The target was a Mug135-like C-terminal domain-containing protein from the fungus Armillaria, or possibly a single domain of it. Its site lay mostly along a helical surface, with a leucine-rich stretch bordered by charged residues and followed by more polar and aromatic ones.

Target sequence: MSNDNRRSGIRLADPGPKFKLVKELEELRQILLIGSAVTDARWHNHRCGDGSSSPYKIVPFYYLAEDPENQRITLLPELRTAQDIRNLDDDQLNSYLAGYFLGGWCRASRKKKLTRLCEHIGCREAVFE

Starting minibinder, 63 residues: DDDYDEELRRYISDRIKELMDEIDDLEDEEDRREALKLFDDVLKLFPTFKRKERRYSALKEQQ

Here is the predicted structure of the unmutated complex.
Amino acid sequence: MSNDNRRSGIRLADPGPKFKLVKELEELRQILLIGSAVTDARWHNHRCGDGSSSPYKIVPFYYLAEDPENQRITLLPELRTAQDIRNLDDDQLNSYLAGYFLGGWCRASRKKKLTRLCEHIGCREAVFE
Amino acid sequence: DDDYDEELRRYISDRIKELMDEIDDLEDEEDRREALKLFDDVLKLFPTFKRKERRYSALKEQQ
């Protein structure tokens, strides 16, 4: 039985074995809150047509703080219009899908990937035609 | 009324199960009780996931 808080306080000492768990619970809470923001942005974008006159709202990624993929995702071009989506190369498209937890689509054709991405962000335009 | 894509919902559900296992593995009973209270507070924000979680009754069994 050892309780570092009871014996002496070193400010660097971890207070207990649940400290890692608390951080993981905070990360879960952030993911759940981001989901609400995604839904709000998608709803806005449904009404924007091709985005030329009313640019799309940025649909946030689901950040996992220590995931190296999150750093690569921040370098992706913004998707404000249907043309921005059409302009994605295959690596950028796969990175977007991964960032939105749609990584299971990475083996699909480019047309199917673009269709799924558009459904996620709320672009109702046909970006492959 | 689905606020989340199916793949994200599966990820969240799997994460919830993993976190419950981690809580059960805490050796200190007080730590487990405190962690379950915090876990329940997080799940209250998202009733869809709380209703599907079998471990809700485990929180009530800790008294």
């Amino acid at each position: 039985m050892s309780n570092d808080n009871r014996r002496s306080g070193i400010r660097l000492a971890d207070p207990g074995p649940k400290f890692k768990l608390v951080k993981e619970l905070e990360e879960l809470r952030q993911i759940l809150l981001i989901g609400s923001a995604v839904t709000d942005a998608r709803w806005h974008n449904h009404r924007c047509g091709d985005g030329s006159s009313s640019p799309y709202k940025i649909v946030p990624f689901y950040y996992l703080a220590e995931d190296p993929e999150n750093q690569r995702i921040t370098l992706l071009p913004e998707l404000r219009t249907a043309q921005d989506i059409r302009n994605l190369d295959d690596d950028q498209l796969n990175s977007y899908l991964a960032g939105y937890f749609l990584g299971g689509w990475c083996r699909a054709s480019r047309k199917k990937k673009l269709t799924r991405l558009c459904e996620h962000i709320g672009c109702r335009e046909a970006v492959f035609e | 009324d689905d606020d989340y894509d199916e793949e994200l919902r599966r990820y969240i559900s799997d994460r919830i199960k993993e976190l419950m296992d981690e809580i059960d593995d805490l050796e200190d009973e007080e730590d487990r009780r405190e962690a379950l209270k915090l876990f329940d507070d997080v799940l209250k924000l998202f009733p869809t996931f709380k209703r599907k979680e079998r471990r809700y009754s485990a929180l009530k069994e800790q008294q």

The binder laid two helices against this surface. I12 and L19 of its first helix, with L38, F39, V42, F46 and F49 of its second, covered a hydrophobic strip around target L25, L28 and L32. At the margins, binder R15 formed a salt bridge with target E24, and binder D31 and E34 paired with target K18. All structures and outcomes described here were computed from models of the interface, not measured.

The first trial combined R9K and A35L. Binder R9 had no steady contact, while A35, on the second helix, only grazed target L21 and L25. Predicted affinity increased greatly, and this design became the current lead. K9 stayed clear of the target, but L35 packed against target K18 and L21, and the binder shifted, bringing its K52 onto target S36 and T39. Leucine probably filled space that alanine had left open, although the two changes were not tested separately.

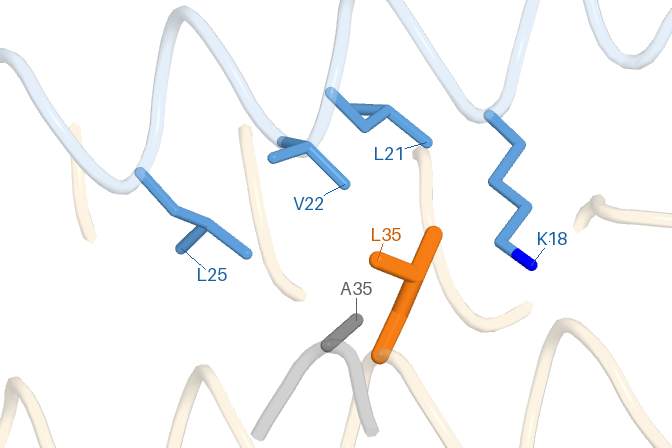
A35L near target K18, L21, V22 and L25, with the old binder laid onto the new pose, the old side chain gray, the new one orange and target residues blue. The close-ups each come from a single predicted structure, whose polar contacts are dashed; only those that persist from model to model count as bonds in the text.

Trial 2 made Y4F and L19I on the first helix, where Y4 had rested on target L102 and L19 on target E24, L25 and L28. Predicted binding was about the same, and the lead stood. F4 met target Y62, F101 and H120, while I19 lost target L28. One set of hydrophobic contacts seemed to have been traded for a comparable one.

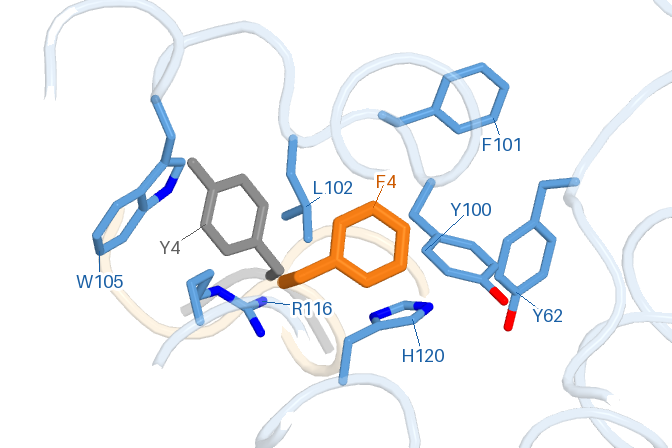
Y4F among target Y62, F101, L102 and H120.

In trial 3, L35K and F39I replaced the leucine lying against target K18 and L21 and the phenylalanine on target L25. Predicted binding was far weaker. The binder could not be placed reliably, so no new contacts could be read. A positive charge beside target K18 and the hydrophobic strip was a plausible cause, though losing the ring may also have mattered.

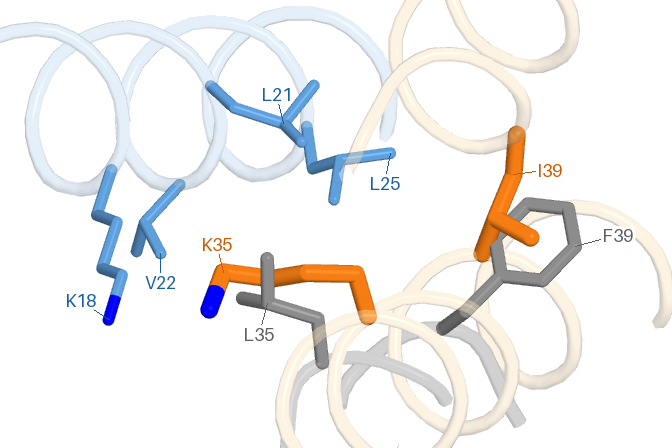
L35K and F39I with target K18, L21, V22 and L25.

Trial 4 introduced R15F and V42W. Binder R15 had paired with target E24, and V42 had sat against target L28 and R29. Predicted affinity decreased sharply. F15 lay on target E24 and L28 without a salt bridge, W42 met target L25 and R29, and in the shifted pose binder L45 left target R29 and L32. The lost charge pair, the bulk of tryptophan or both may have unseated the helices.

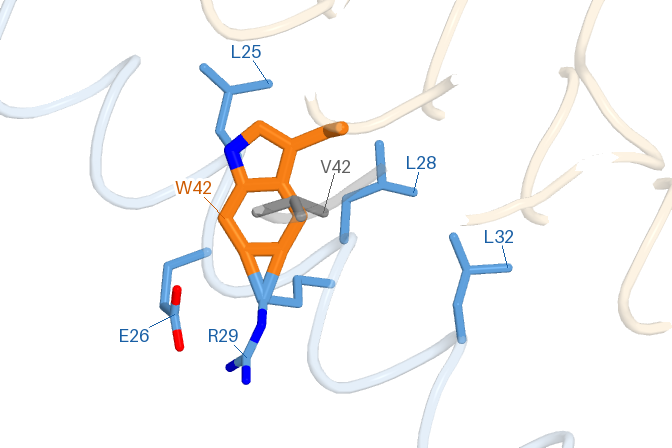
V42W beside target L25, L28, R29 and L32.

Trial 5 paired E22R with F49Y. Binder E22 had touched target L21, close to the like charge of target E24, and F49 had covered target L32 and G35. Predicted affinity hardly moved, so neither change was kept. R22 formed a salt bridge with target E24 but approached target K20, perhaps exchanging one repulsion for another. Y49 preserved the contacts of phenylalanine.

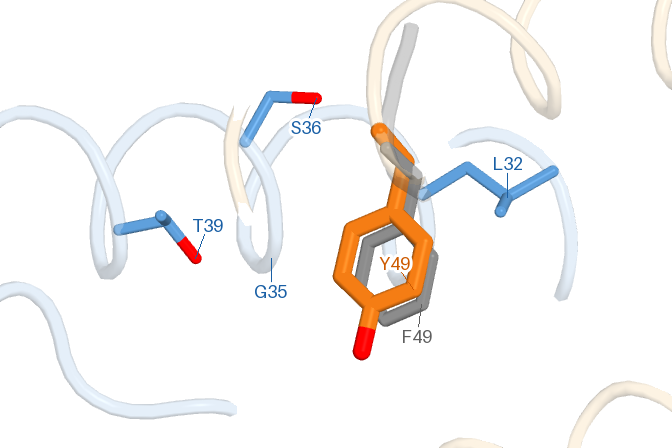
F49Y near target L32, G35, S36 and T39.

Y4I, E53H and Q63Y made up trial 6. Y4 had contacted target L102, E53 had brushed target T39, and the terminal Q63 had leaned on target H46 while hydrogen-bonding to target R124. The set was predicted to impair binding. I4 and H53 behaved much like their predecessors, but Y63 found no steady partner, and binder R55 lost its salt bridge to target D40. These polar losses offered the likeliest explanation.

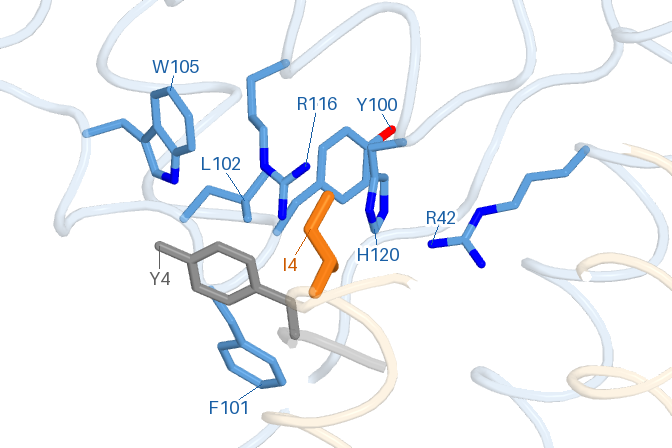
Y4I with target F101, L102, W105 and H120.

Trial 7 tested Y11K and F39Y, at positions that had touched target I31 and L25, respectively. Predicted binding was essentially unchanged, and the lead was retained. K11 fell out of contact, whereas Y39 stayed on target L25. The ring at binder position 11 appeared dispensable, and position 39 seemed to have room for a hydroxyl.

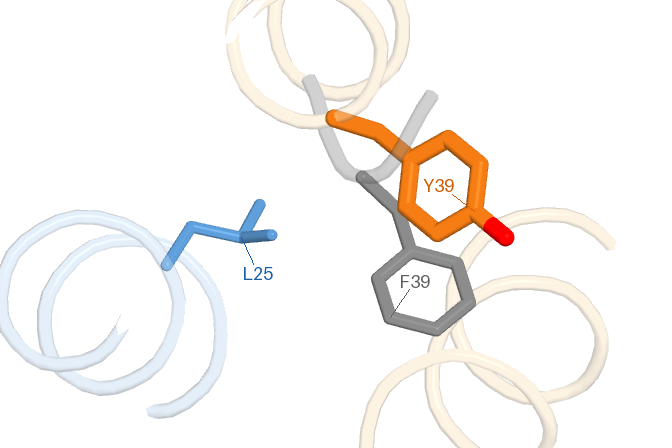
F39Y beside target L25.

Trial 8 brought together I12T, R15F and L59V. I12 had packed against target I31 and L32, R15 had paired with target E24, and L59, late in the second helix, had lain against target W43, H46 and R47. A large decrease in predicted affinity followed. The pose shifted, T12 only skimmed the strip, and V59 had no steady contact. F15 spread over target E24, E27, L28 and I31, apparently too little to repay the lost salt bridge and aliphatic packing.

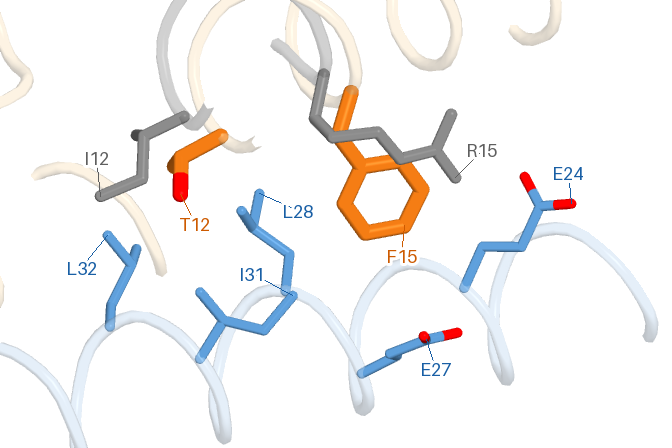
R15F and I12T with target E24, E27, L28, I31 and L32.

In trial 9, D14R, I16L and L19I all fell on the first helix. D14 had lacked a steady partner, I16 had scarcely reached target L28, and L19 had touched target E24, L25 and L28. Predicted affinity stayed level, and the changes were set aside. R14 remained free, L16 settled on target L28, and I19 exchanged that residue for target L21, suggesting that the strip accepted several arrangements of similar side chains.

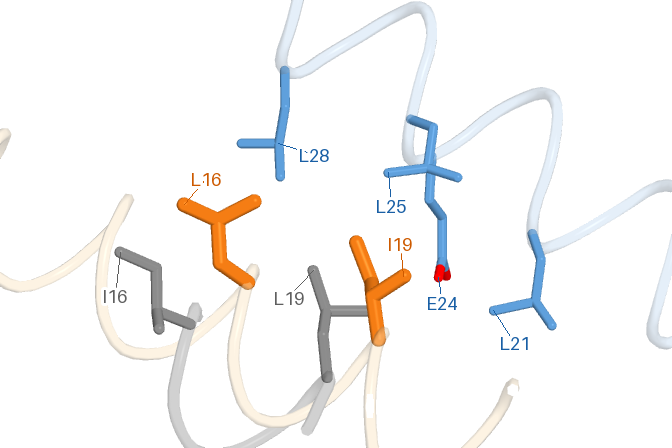
L19I and I16L against target L21, E24, L25 and L28.

Trial 10 combined Y4F, L19I and T48I. Y4 still rested on target L102 and L19 on target E24, L25 and L28, while T48 grazed target S36. Predicted binding was stronger, and all three changes entered the current lead. F4 joined target Y62, F101 and H120, and I19 kept the partners of leucine. Only T48I distinguished this design from that of trial 2, so it seemed to tip the balance, yet I48 still hardly reached target S36. The contacts did not explain the gain.

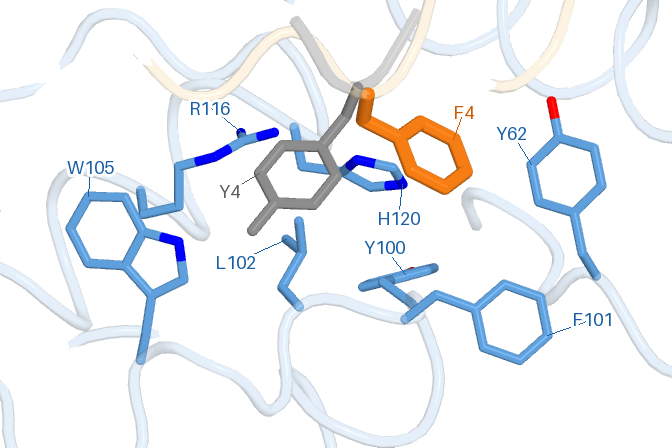
Y4F near target Y62, F101, L102 and H120.

Trial 11 made L26Y and L59D. L26, in the loop between the binder's helices, had covered target P17 and L21, and L59 had met target W43, H46 and R47. Predicted affinity decreased. Y26 kept its neighbors and added a hydrogen bond to the backbone of target K18, but D59 retained only target W43. A short, charged side chain probably made a poor substitute for leucine on that partly aromatic surface.

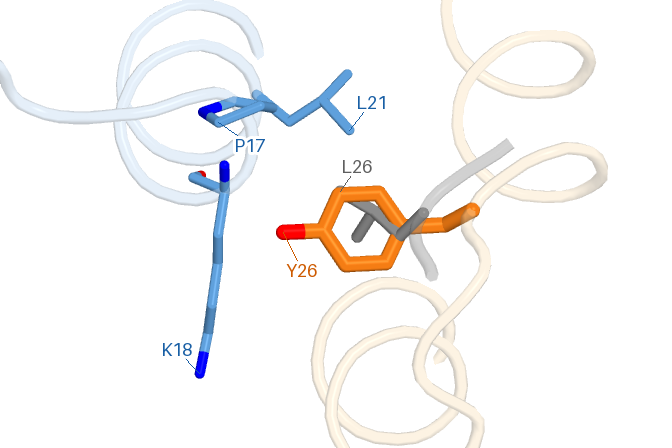
L26Y beside target P17, K18 and L21.

Y11F and Q63M followed in trial 12. Y11 now only brushed target I31, while Q63 touched target H46 and R124 and hydrogen-bonded to the latter. With no appreciable change in predicted binding, the lead stood. F11 remained marginal, and M63 kept the packing without the hydrogen bond, which implied that this bond was not essential.

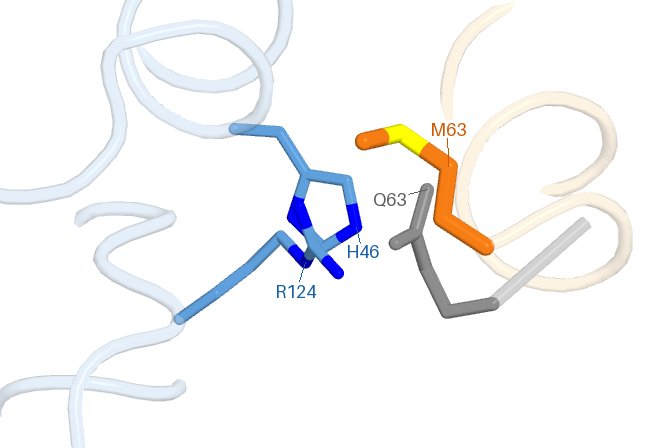
Q63M with target H46 and R124.

Trial 13 tested D1R and D31Y. D1 had made glancing contact with target W105, and D31 had formed a salt bridge with target K18. Predicted affinity was similar, and neither change was adopted. R1 had no steady partner, while Y31 packed against target K18 and hydrogen-bonded to its backbone. Binder D28 took up a salt bridge with that lysine as binder E34 lost one, so the rearrangements may have offset each other.

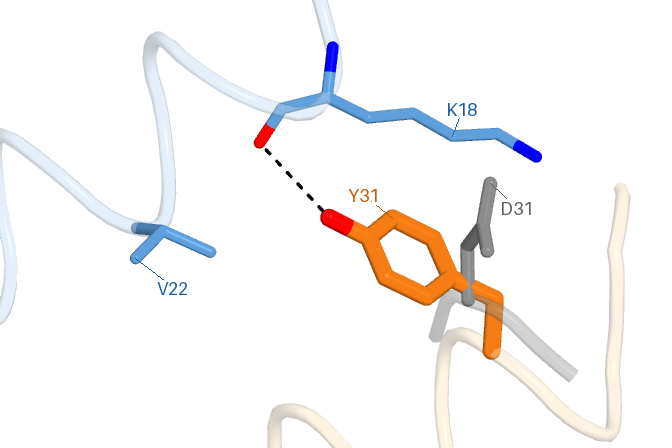
D31Y near target K18 and V22.

In trial 14, D5E and P47E altered an aspartate paired with target R42 and a second-helix proline with no steady target contact. The pair was predicted to improve binding and was carried into the current lead. E5 kept the salt bridge and added a hydrogen bond to target Y62, while E47 stayed off the interface. The longer reach of glutamate may have helped, as may a more regular helix without proline, but the effects were not separated.

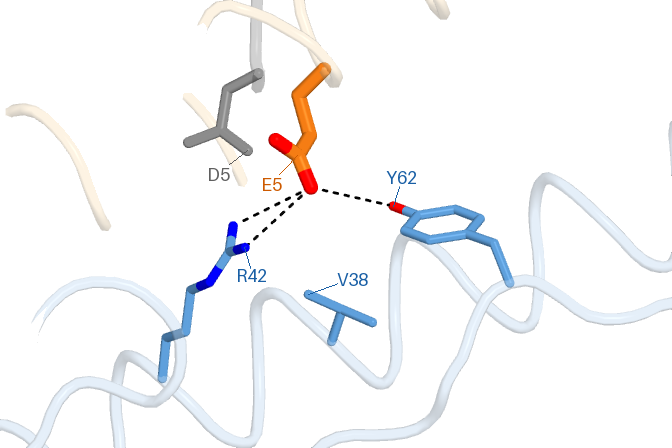
D5E among target V38, R42 and Y62.

Trial 15 applied F4I and F39Y to rings that had rested on target Y62 and F101 and on target L25, respectively. Predicted binding held steady, leaving the lead in place. I4 reached the same partners, and Y39 touched target L25 only lightly. Binder position 4 apparently did not need to be aromatic.

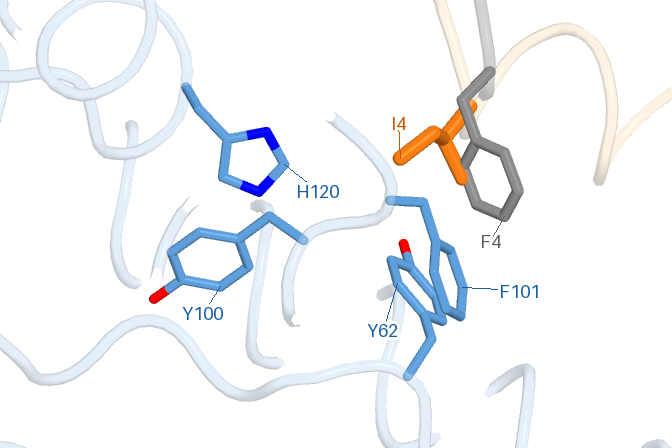
F4I with target Y62, Y100, F101 and H120.

Trial 16 placed I48M, K52I and E53N on the second helix. I48 had grazed target S36, K52 had lain along target S36 and T39 and paired with target D40, and E53 had hydrogen-bonded to target T39. Predicted binding was weaker. M48 remained peripheral and N53 preserved the hydrogen bond, but I52 lost target D40. The missing salt bridge was the most likely cause, since isoleucine could mimic the hydrocarbon stem of lysine but not its charge.

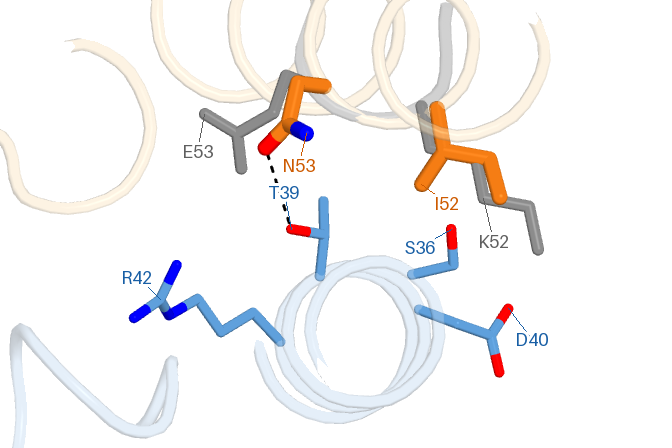
K52I and E53N beside target S36, T39, D40 and R42.

Trial 17 comprised E5M, E22Q and K60N. E5 had linked target R42 and Y62, E22 had touched target L21 near target E24, and K60 had just reached target H46. Together they decreased predicted affinity. Q22 relieved the like-charge pairing and N60 stayed marginal, but M5 made neither polar bond, and the links from binder E53 to target T39 and binder R55 to target D40 also disappeared. Those losses presumably outweighed the relief.

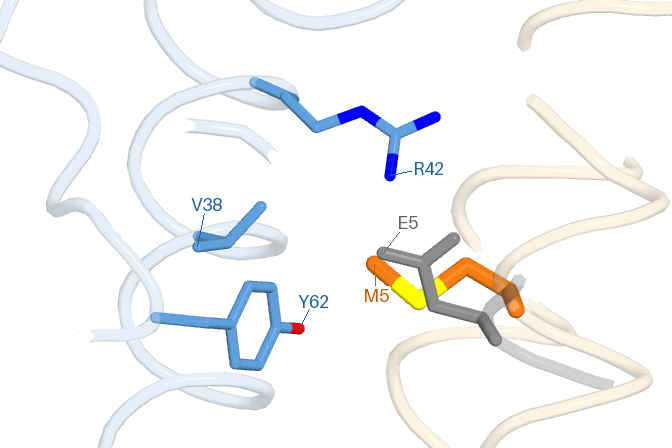
E5M near target V38, R42 and Y62.

In trial 18, L59Q and Q63E changed the leucine on target W43, H46 and R47 and the glutamine hydrogen-bonded to target R124. The combination was predicted to impair binding. E63 gained a salt bridge with target R124 and a hydrogen bond to target H46, yet Q59 held only target W43, and binder R55 lost its pairing with target D40. New polar bonds at the chain end seemed unable to make up for these losses along the helix.

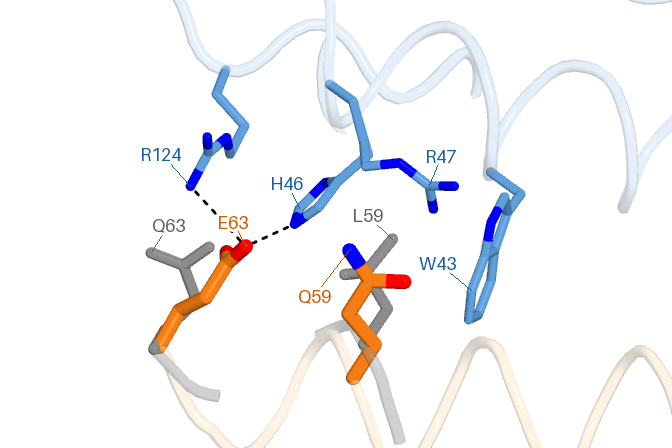
L59Q and Q63E with target W43, H46, R47 and R124.

Trial 19 combined F4Y and L59F. F4 had packed against target Y62 and F101, and L59 against target W43, H46 and R47. Predicted binding was much weaker. Y4 kept target Y62 but left F101 for target L102, R116 and H120, and binder E5 lost its hydrogen bond. F59 retained the partners of leucine. The shifted tyrosine or a poor fit of the larger ring at position 59 could have contributed, but the contacts did not account for so large a drop.

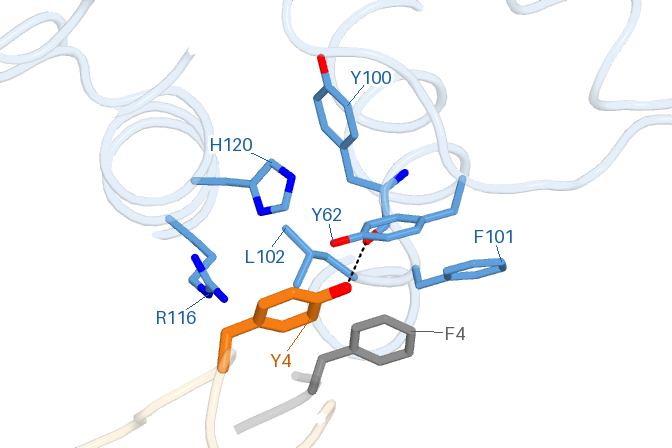
F4Y among target Y62, F101, L102, R116 and H120.

The best design overall came from trial 14. It carried Y4F, D5E, R9K, L19I, A35L, P47E and T48I, its interface was modelled with confidence, and its predicted binding was far stronger than that of the starting design.

Final sequence: DDDFEEELKRYISDRIKEIMDEIDDLEDEEDRRELLKLFDDVLKLFEIFKRKERRYSALKEQQ

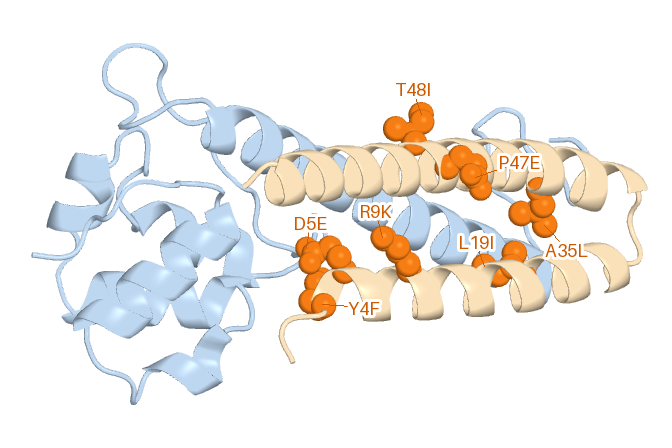
The whole final complex, with the target pale blue, the binder pale orange and side chains that differ from the start as orange spheres.

The predictions favored a binder that covered the target's hydrophobic strip from L21 to L33 with nonpolar side chains at binder positions 8, 12, 19, 26, 35, 38, 39, 42, 45, 46 and 49. Two leucines stood out, although neither was changed alone. Binder L35, facing target K18, L21 and V22, arrived with the largest gain, and every replacement of binder L59, facing target W43, H46 and R47, accompanied weaker predicted binding. At binder position 4, either phenylalanine or isoleucine suited target Y62 and F101.

Around this core, the predictions favored long, complementary charged side chains: binder E5 for target R42 and Y62, binder R15 for target E24, and binder K52 and R55 for target D40, with acidic residues near target K18. Isoleucine at binder position 48 and glutamate in place of proline at 47 accompanied gains without clear contacts of their own, while positions 1, 11 and 14 tolerated substitution. The changes to avoid, judged from the combinations in which they appeared, were a positive charge at binder position 35, a bulky ring at 42, a small polar residue at 12, a shorter, polar or aromatic residue at 59, and hydrophobic replacements for the salt bridges at 5, 15 and 52.